Q: The target is a BrnT family toxin from Pseudomonadota, and the binder is an antibody Fv, numbered sequentially along each chain.

Target: MDIEYDPAKDLANLAKHGLSLARAAELDVRAYIADDRFSEPRFRLYGYIDGEACCVAGTMRGETIRVISLRRAHAKEMRRYV

Starting design: VH: QVQLQQSDAELVKPGASVKISCKASGYTSNVKIMHWVKQKPEQGLEWIGYIIPIMDMIKYNEKFKGKATLTADKSSSTAYMQLNSLTSEDSAVYFCKMSPKHYWGQGTTLTVSS VL: DIVMTQSQKFMSTSLGNRVSVTCKASQNINKYLAWFQQKPGQSPKTLIYSATTRYSGVPDRFTGSGSGTDFTLTINNVQSEDLAEYFCQQGYSSVRTFGGGTKLEIK

Predicted starting complex, target first:
Amino acid sequence: MDIEYDPAKDLANLAKHGLSLARAAELDVRAYIADDRFSEPRFRLYGYIDGEACCVAGTMRGETIRVISLRRAHAKEMRRYV
Amino acid sequence: QVQLQQSDAELVKPGASVKISCKASGYTSNVKIMHWVKQKPEQGLEWIGYIIPIMDMIKYNEKFKGKATLTADKSSSTAYMQLNSLTSEDSAVYFCKMSPKHYWGQGTTLTVSS
Amino acid sequence: DIVMTQSQKFMSTSLGNRVSVTCKASQNINKYLAWFQQKPGQSPKTLIYSATTRYSGVPDRFTGSGSGTDFTLTINNVQSEDLAEYFCQQGYSSVRTFGGGTKLEIK
Repeated sequence: MDIEYDPAKDLANLAKHGLSLARAAELDVRAYIADDRFSEPRFRLYGYIDGEACCVAGTMRGETIRVISLRRAHAKEMRRYV
Repeated sequence: QVQLQQSDAELVKPGASVKISCKASGYTSNVKIMHWVKQKPEQGLEWIGYIIPIMDMIKYNEKFKGKATLTADKSSSTAYMQLNSLTSEDSAVYFCKMSPKHYWGQGTTLTVSS
Repeated sequence: DIVMTQSQKFMSTSLGNRVSVTCKASQNINKYLAWFQQKPGQSPKTLIYSATTRYSGVPDRFTGSGSGTDFTLTINNVQSEDLAEYFCQQGYSSVRTFGGGTKLEIK
């Protein structure tokens, strides 16, 4: 999928989760969860990157999905949401 | 490769409804951001709204709320726009477009004639 | 709504010349600006997205520049096939808007 991200958040995500935000473009999306806790629309996408269960947190910016974070998803999350 | 194929031109009477389709092919992601755009003869382009089917997300230009309804069939990679209560002001070419790289469909001409 | 202004409705040039089409936004739209080319009787075609990124297969004589409120599409070495109308579009706000268009004529 076509994405954008903040390079500073990319470095932070790599340090925290061992994953570059650029890898979010590879997500085969299986589920979408709206996150209404924020004033701007945020969401989580669950799916697979190279067979590994992952979660992308993002928002809409302009005409593009802006990626905020990328992490591996727990098996219980995949069972619950996928 | 990415192609957006729209349904054929329509000739309809005032007060009717029409549903225009847009089928995407050649795009490798299941996350599609599908827009609809209106162009009247010798006039500019007007944005109607978008749909992101996998996210069940829809946004309308306020001007087109009630006039246009956006839907999609995820299994066929097809987006739809229904236009209701047609008048001569709705006569235009309608395009689908997929962002953020802006792949354009070929256009569907709608003629509303009494 | 964000108003997109293309101040020149018509432009005329000669083969091989350099021409610049301008687009001004009523507020800061960052880089969320696209340029389209529309030839008579055809659908629009994408030239530039994200203000400066050339779409695949677009000749490198087409260049997008600018950010914020002032944007420019530059066509170097104008060719006969560049006879078209050129539109900008902002994708910054949830309500997208287009510029009024600039018709390029080639003498």

How does the antibody sit?

A: All structures and outcomes here are computed, not measured. VH H35, K97 and S99 and VL Q89, G91 and R96 surround the target's loop residue E63. CDR-H1 and CDR-H3 meet the target's N-terminus, while CDR-H2 covers its hydrophobic strand residues V29, Y32, F43 and M60.

Q: VH Y27 hydrogen-bonds to target D2, and VH K101 forms a salt bridge with it. What does Y27->F/K101->Y do?

A: Computed binding goes down, and no reliable pose emerges. Removing both a hydroxyl and a positive charge probably leaves D2 short of partners.

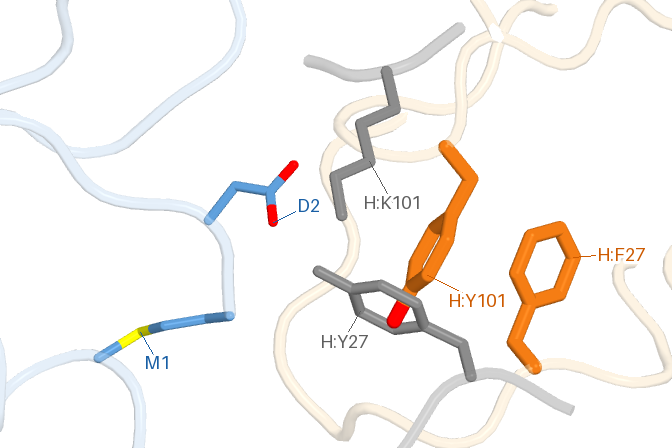
VH Y27->F/K101->Y near target M1 and D2, with old side chains gray, new ones orange and target residues blue. Only one of the repeated predictions is pictured each time, with dashes for its possible hydrogen bonds; the text goes by what most predictions agree on, which may be fewer bonds.

Q: VH N30 hydrogen-bonds to target D28 and the V29 backbone, and VH S99 to the E63 backbone. What about N30->W/S99->Y?

A: The design badly underperforms in silico and has no dependable placement. Large rings may not fit these small polar sites.

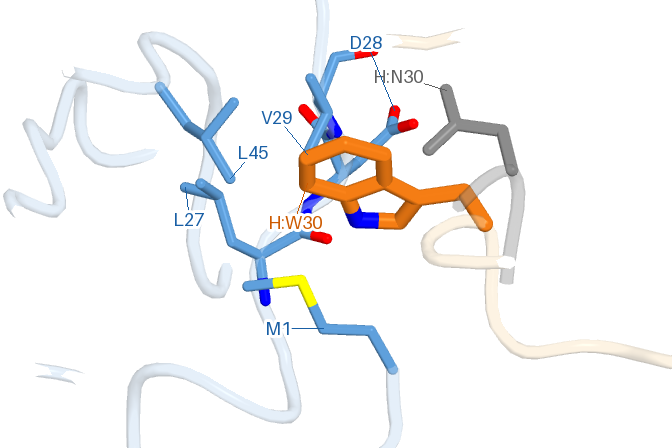
VH N30->W, overlaid on the earlier pose, near target D28 and V29.

Q: And VH S99->H with VL Q89->N/Y92->F? S99 and Q89 hydrogen-bond to target E63, while Y92 grazes G62.

A: Computed binding falls sharply, leaving the pose uncertain. A bulkier histidine and a shorter amide could both disturb the pocket around E63.

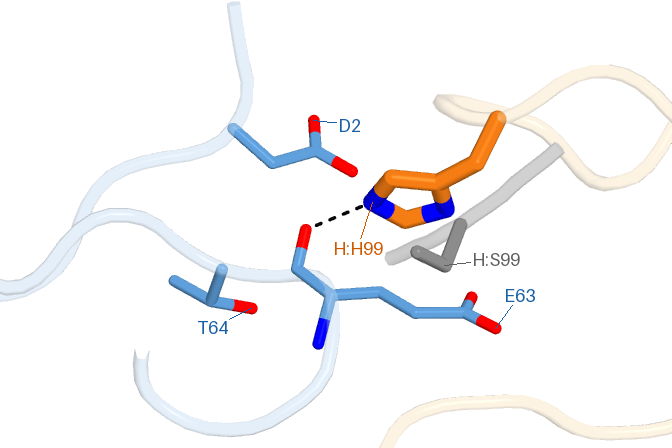
VH S99->H near target D2, E63 and T64.

Q: VH I54 rests on target V29, while VL S94 and V95 make no steady contact. How does VH I54->V with VL S94->D/V95->T fare?

A: It outperforms the start in silico and becomes the current lead. V54 still meets V29, VH M57 gains target Y32, and the new VL residues stay off the target. The smaller valine may let CDR-H2 settle closer, but no mutation is isolated.

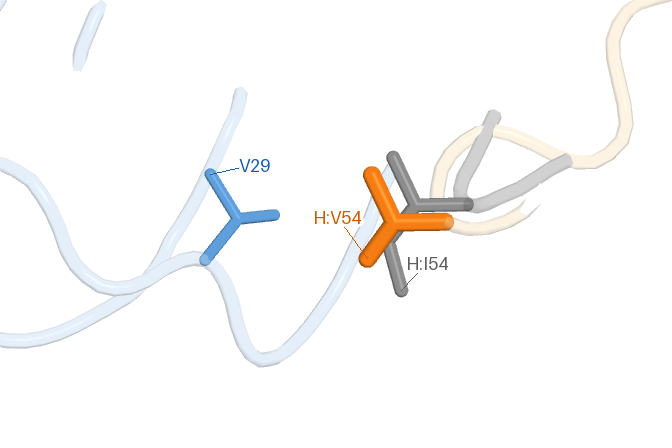
VH I54->V beside target V29.

Q: What of VH Y27->R with VL G91->Y/Y92->Q? Y27 hydrogen-bonds to target D2, G91 pairs backbones with E63, and Y92 brushes G62.

A: Computed binding drops far below the current lead's, with no trustworthy pose. A ring replacing glycine might obstruct the close approach to E63.

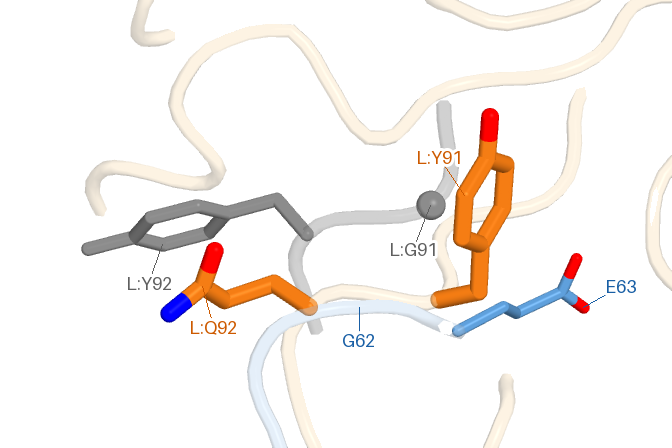
VL G91->Y/Y92->Q near target G62 and E63.

Q: VL Y32 hydrogen-bonds to target E4 and lies against R61 and G62. What if VL Y32->H joins VH N30->Y, at the D28 and V29 contact?

A: This design underperforms by a wide margin in silico, and its placement is unresolved. Histidine may fall short of E4, and tyrosine cannot copy asparagine's compact hydrogen bonding.

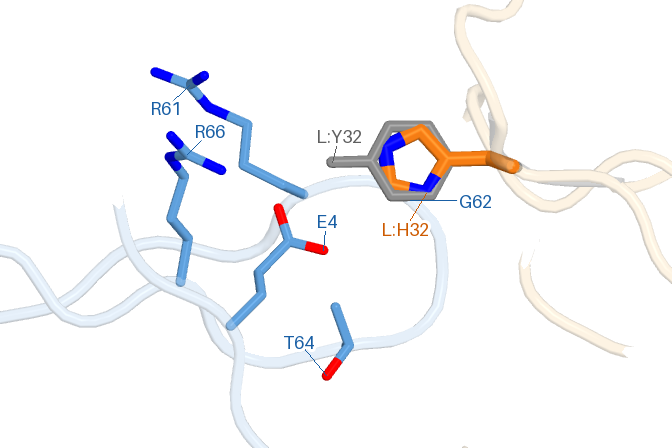
VL Y32->H, overlaid on the earlier pose, near target E4, R61 and G62.

Q: VH V31 sits against target M1 and V29, and VH Y50 skims M60. What comes of V31->L/Y50->D?

A: Computed binding goes down. L31 additionally reaches target I65, and D50 has no steady contact. VH Y27 loses a hydrogen bond to D2 and VH S29 its packing on M1, so leucine may be displacing CDR-H1.

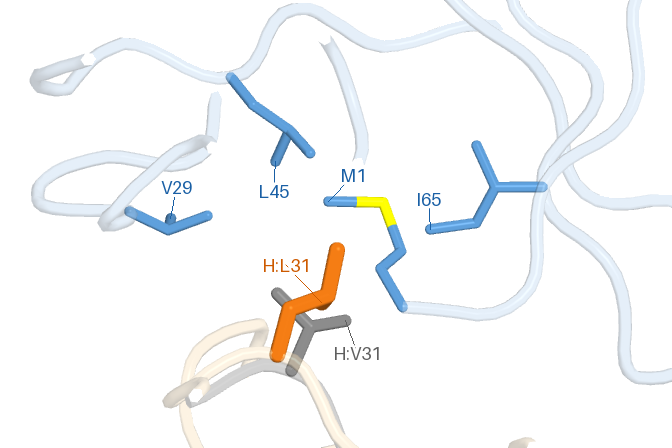
VH V31->L among target M1, V29, L45 and I65.

Q: How about VH P100->Y with VL Q90->I/G91->L? P100 leans on target D2, Q90 grazes E63, and G91 bonds to its backbone.

A: The result is a steep fall in computed binding, without a credible pose. Replacing proline and glycine with bulky residues could reshape both CDR3 loops.

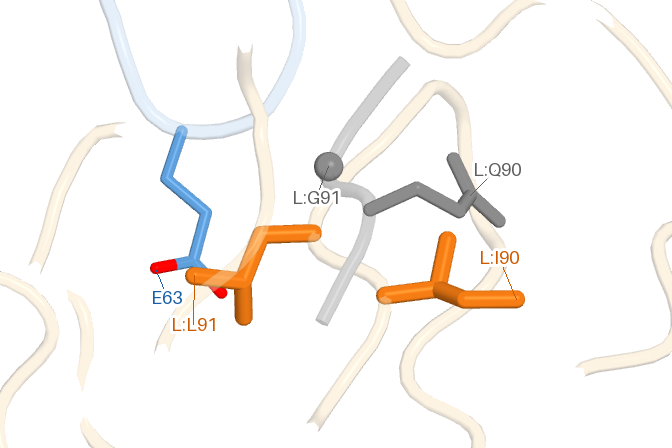
VL Q90->I/G91->L near target E63.

Q: Suppose VH Y50->D, at the edge of target M60, is paired with VL N30->D, where asparagine has no steady contact?

A: Computed binding goes up, making this the current lead. Neither aspartate holds onto the target, although VH Y27 now packs against D2 and VH I33 against I65. The contacts offer no direct explanation.

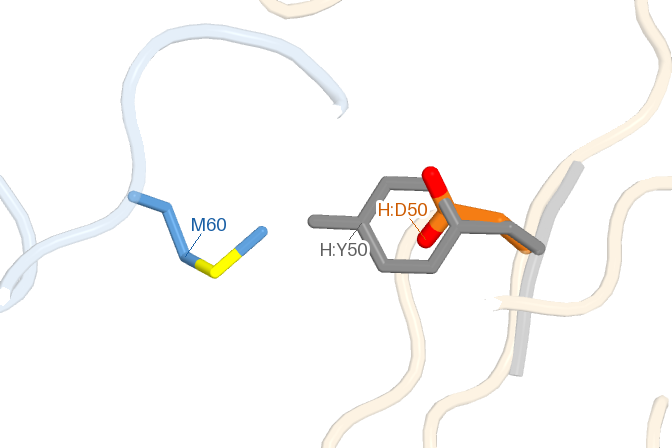
VH Y50->D near target M60.

Q: VH S29 hydrogen-bonds to the target's M1 backbone. VL R96 bonds to the G62 backbone and forms a salt bridge with E63. What follows from VH S29->D with VL R96->Q?

A: It heavily underperforms the current lead in silico. D29 keeps M1 and Q96 hydrogen-bonds to E63, but the salt bridge and VH Y27's contacts with D2 vanish. Added negative charge near D2 is a plausible cause.

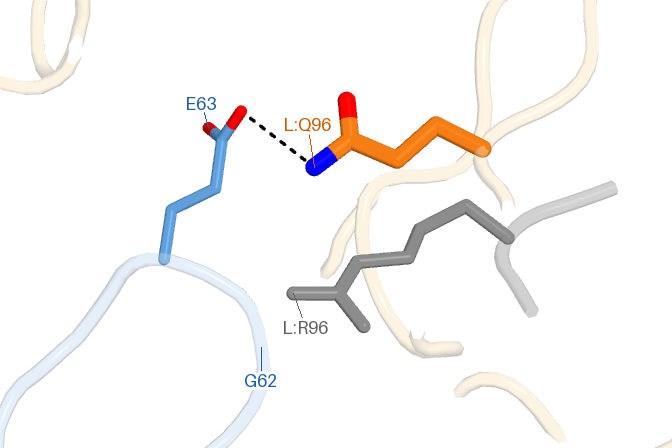
VL R96->Q beside target G62 and E63.

Q: What about VH I33->F, where isoleucine touches target I65, with VL R96->S at that same salt bridge?

A: Computed binding is about unchanged, so the current lead stays. F33 spreads across target M60, E63, T64 and I65, while S96 only brushes E63. VH H102 and VL Q89 lose hydrogen bonds to E63, perhaps offsetting the added packing.

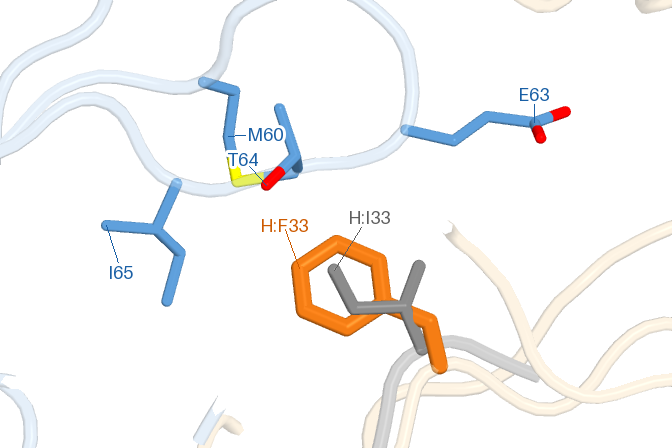
VH I33->F against target M60, E63, T64 and I65.

Q: And VH S29->Y/P100->H, at the contacts with target M1 and D2 respectively?

A: Computed binding goes far down, and the pose cannot be pinned down. Two rings may crowd the target's N-terminus.

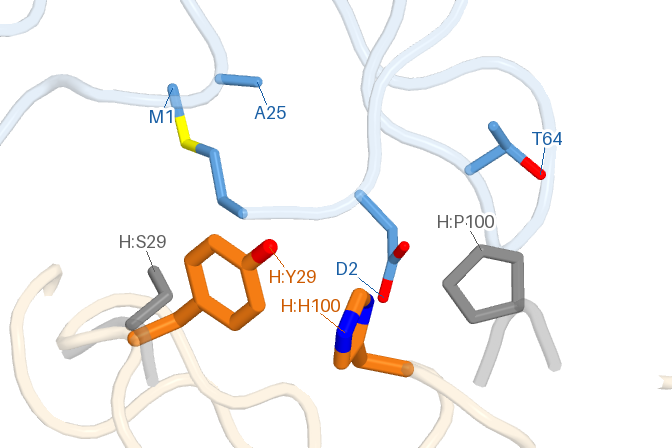
VH S29->Y/P100->H, overlaid on the earlier pose, near target M1 and D2.

Q: VH D50 has no steady contact, and VL R96 holds target G62 and E63. How does VH D50->Y with VL R96->S do?

A: It outperforms in silico and takes over as the current lead. The restored Y50 lightly touches target M60, G62 and E63. S96 just grazes E63, and VL Q89 loses its bond there. The salt bridge thus appears dispensable, and removing an acid near E63 may help.

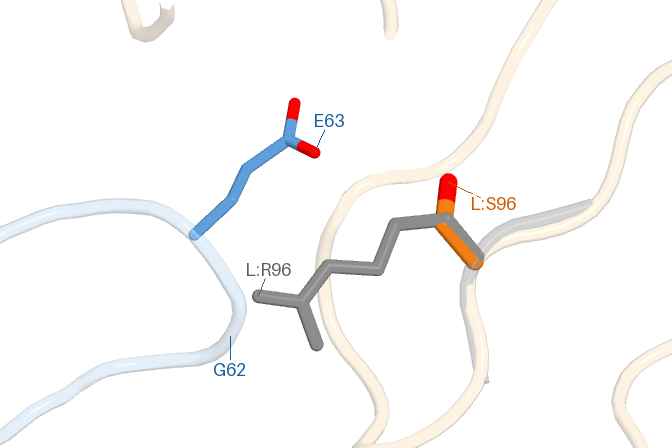
VL R96->S near target G62 and E63.

Q: VH N30 bonds to target D28 and V29, VH V54 meets V29, and VH M57 covers Y32, F43 and M60. What does N30->R/V54->H/M57->E give?

A: A large drop in computed binding, with no convincing pose. Polar and charged groups probably suit this hydrophobic patch poorly.

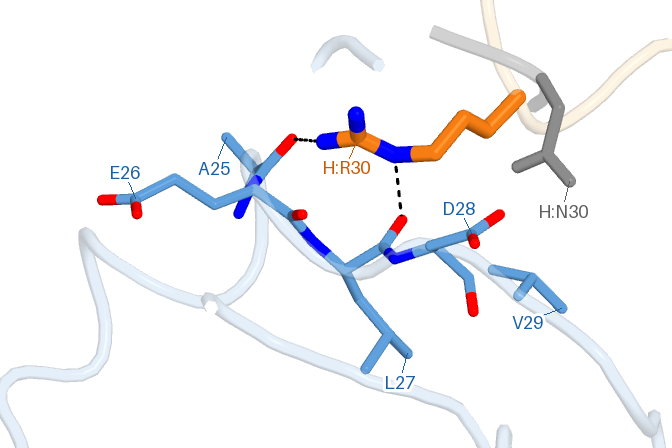
VH N30->R near target D28 and V29.

Q: VH I33 contacts target I65, VH I52 contacts M60, and VH S99 bonds to the E63 backbone. What about I33->V/I52->F/S99->A?

A: The design underperforms severely in silico, and its position is unclear. Alanine lacks serine's hydroxyl, and phenylalanine may crowd M60.

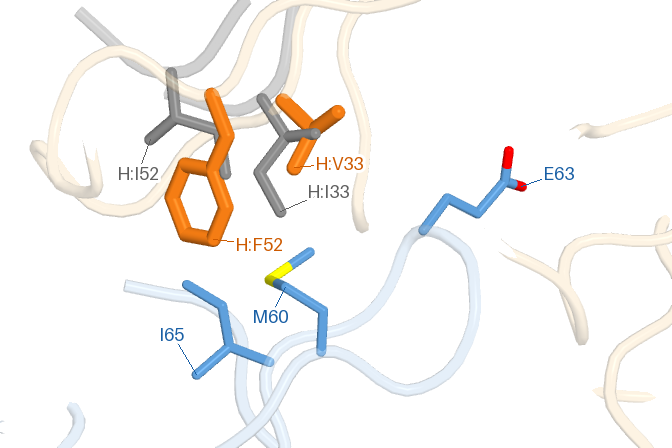
VH I33->V/I52->F, overlaid on the earlier pose, near target M60, E63 and I65.

Q: Which design is best overall?

A: The one carrying VH I54->V and VL N30->D/S94->D/V95->T/R96->S. Its predicted binding is far better than the start's, and its interface is confidently modelled.

Final design: VH: QVQLQQSDAELVKPGASVKISCKASGYTSNVKIMHWVKQKPEQGLEWIGYIIPVMDMIKYNEKFKGKATLTADKSSSTAYMQLNSLTSEDSAVYFCKMSPKHYWGQGTTLTVSS VL: DIVMTQSQKFMSTSLGNRVSVTCKASQNIDKYLAWFQQKPGQSPKTLIYSATTRYSGVPDRFTGSGSGTDFTLTINNVQSEDLAEYFCQQGYSDTSTFGGGTKLEIK

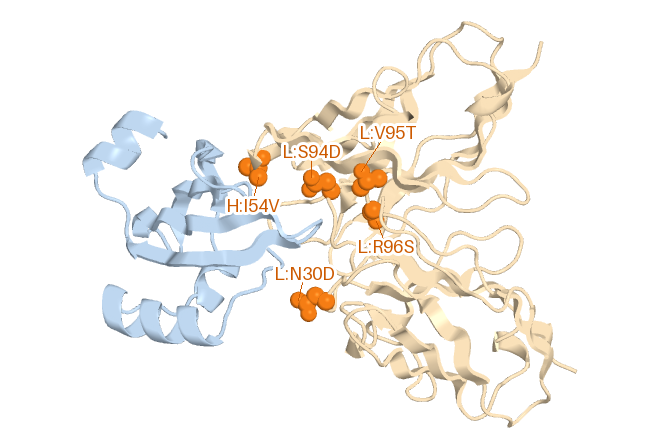
The final complex, with the target pale blue, the binder pale orange and side chains that differ from the start as orange spheres.

Q: What does this target want from a binder?

A: The predictions favor hydrogen bonds to the target's E63 loop from VH S99 and H102 and the backbones of VL G91 and Y92, with no need for arginine at VL 96. The acidic N-terminus suits donors and positive charge: VH Y27 and K101 for D2, and VL Y32 for E4. Compact polar VH S29 and N30 serve target M1, D28 and V29, while hydrophobic VH V31, I33, I52, V54, M55 and M57 cover the strands.

Mutations come in groups, so individual blame is uncertain. Still, the predictions argue against bulk at VH 29, 30, 99 and 100 or VL 91, against stripping D2 of its partners, and against charge on the hydrophobic patch.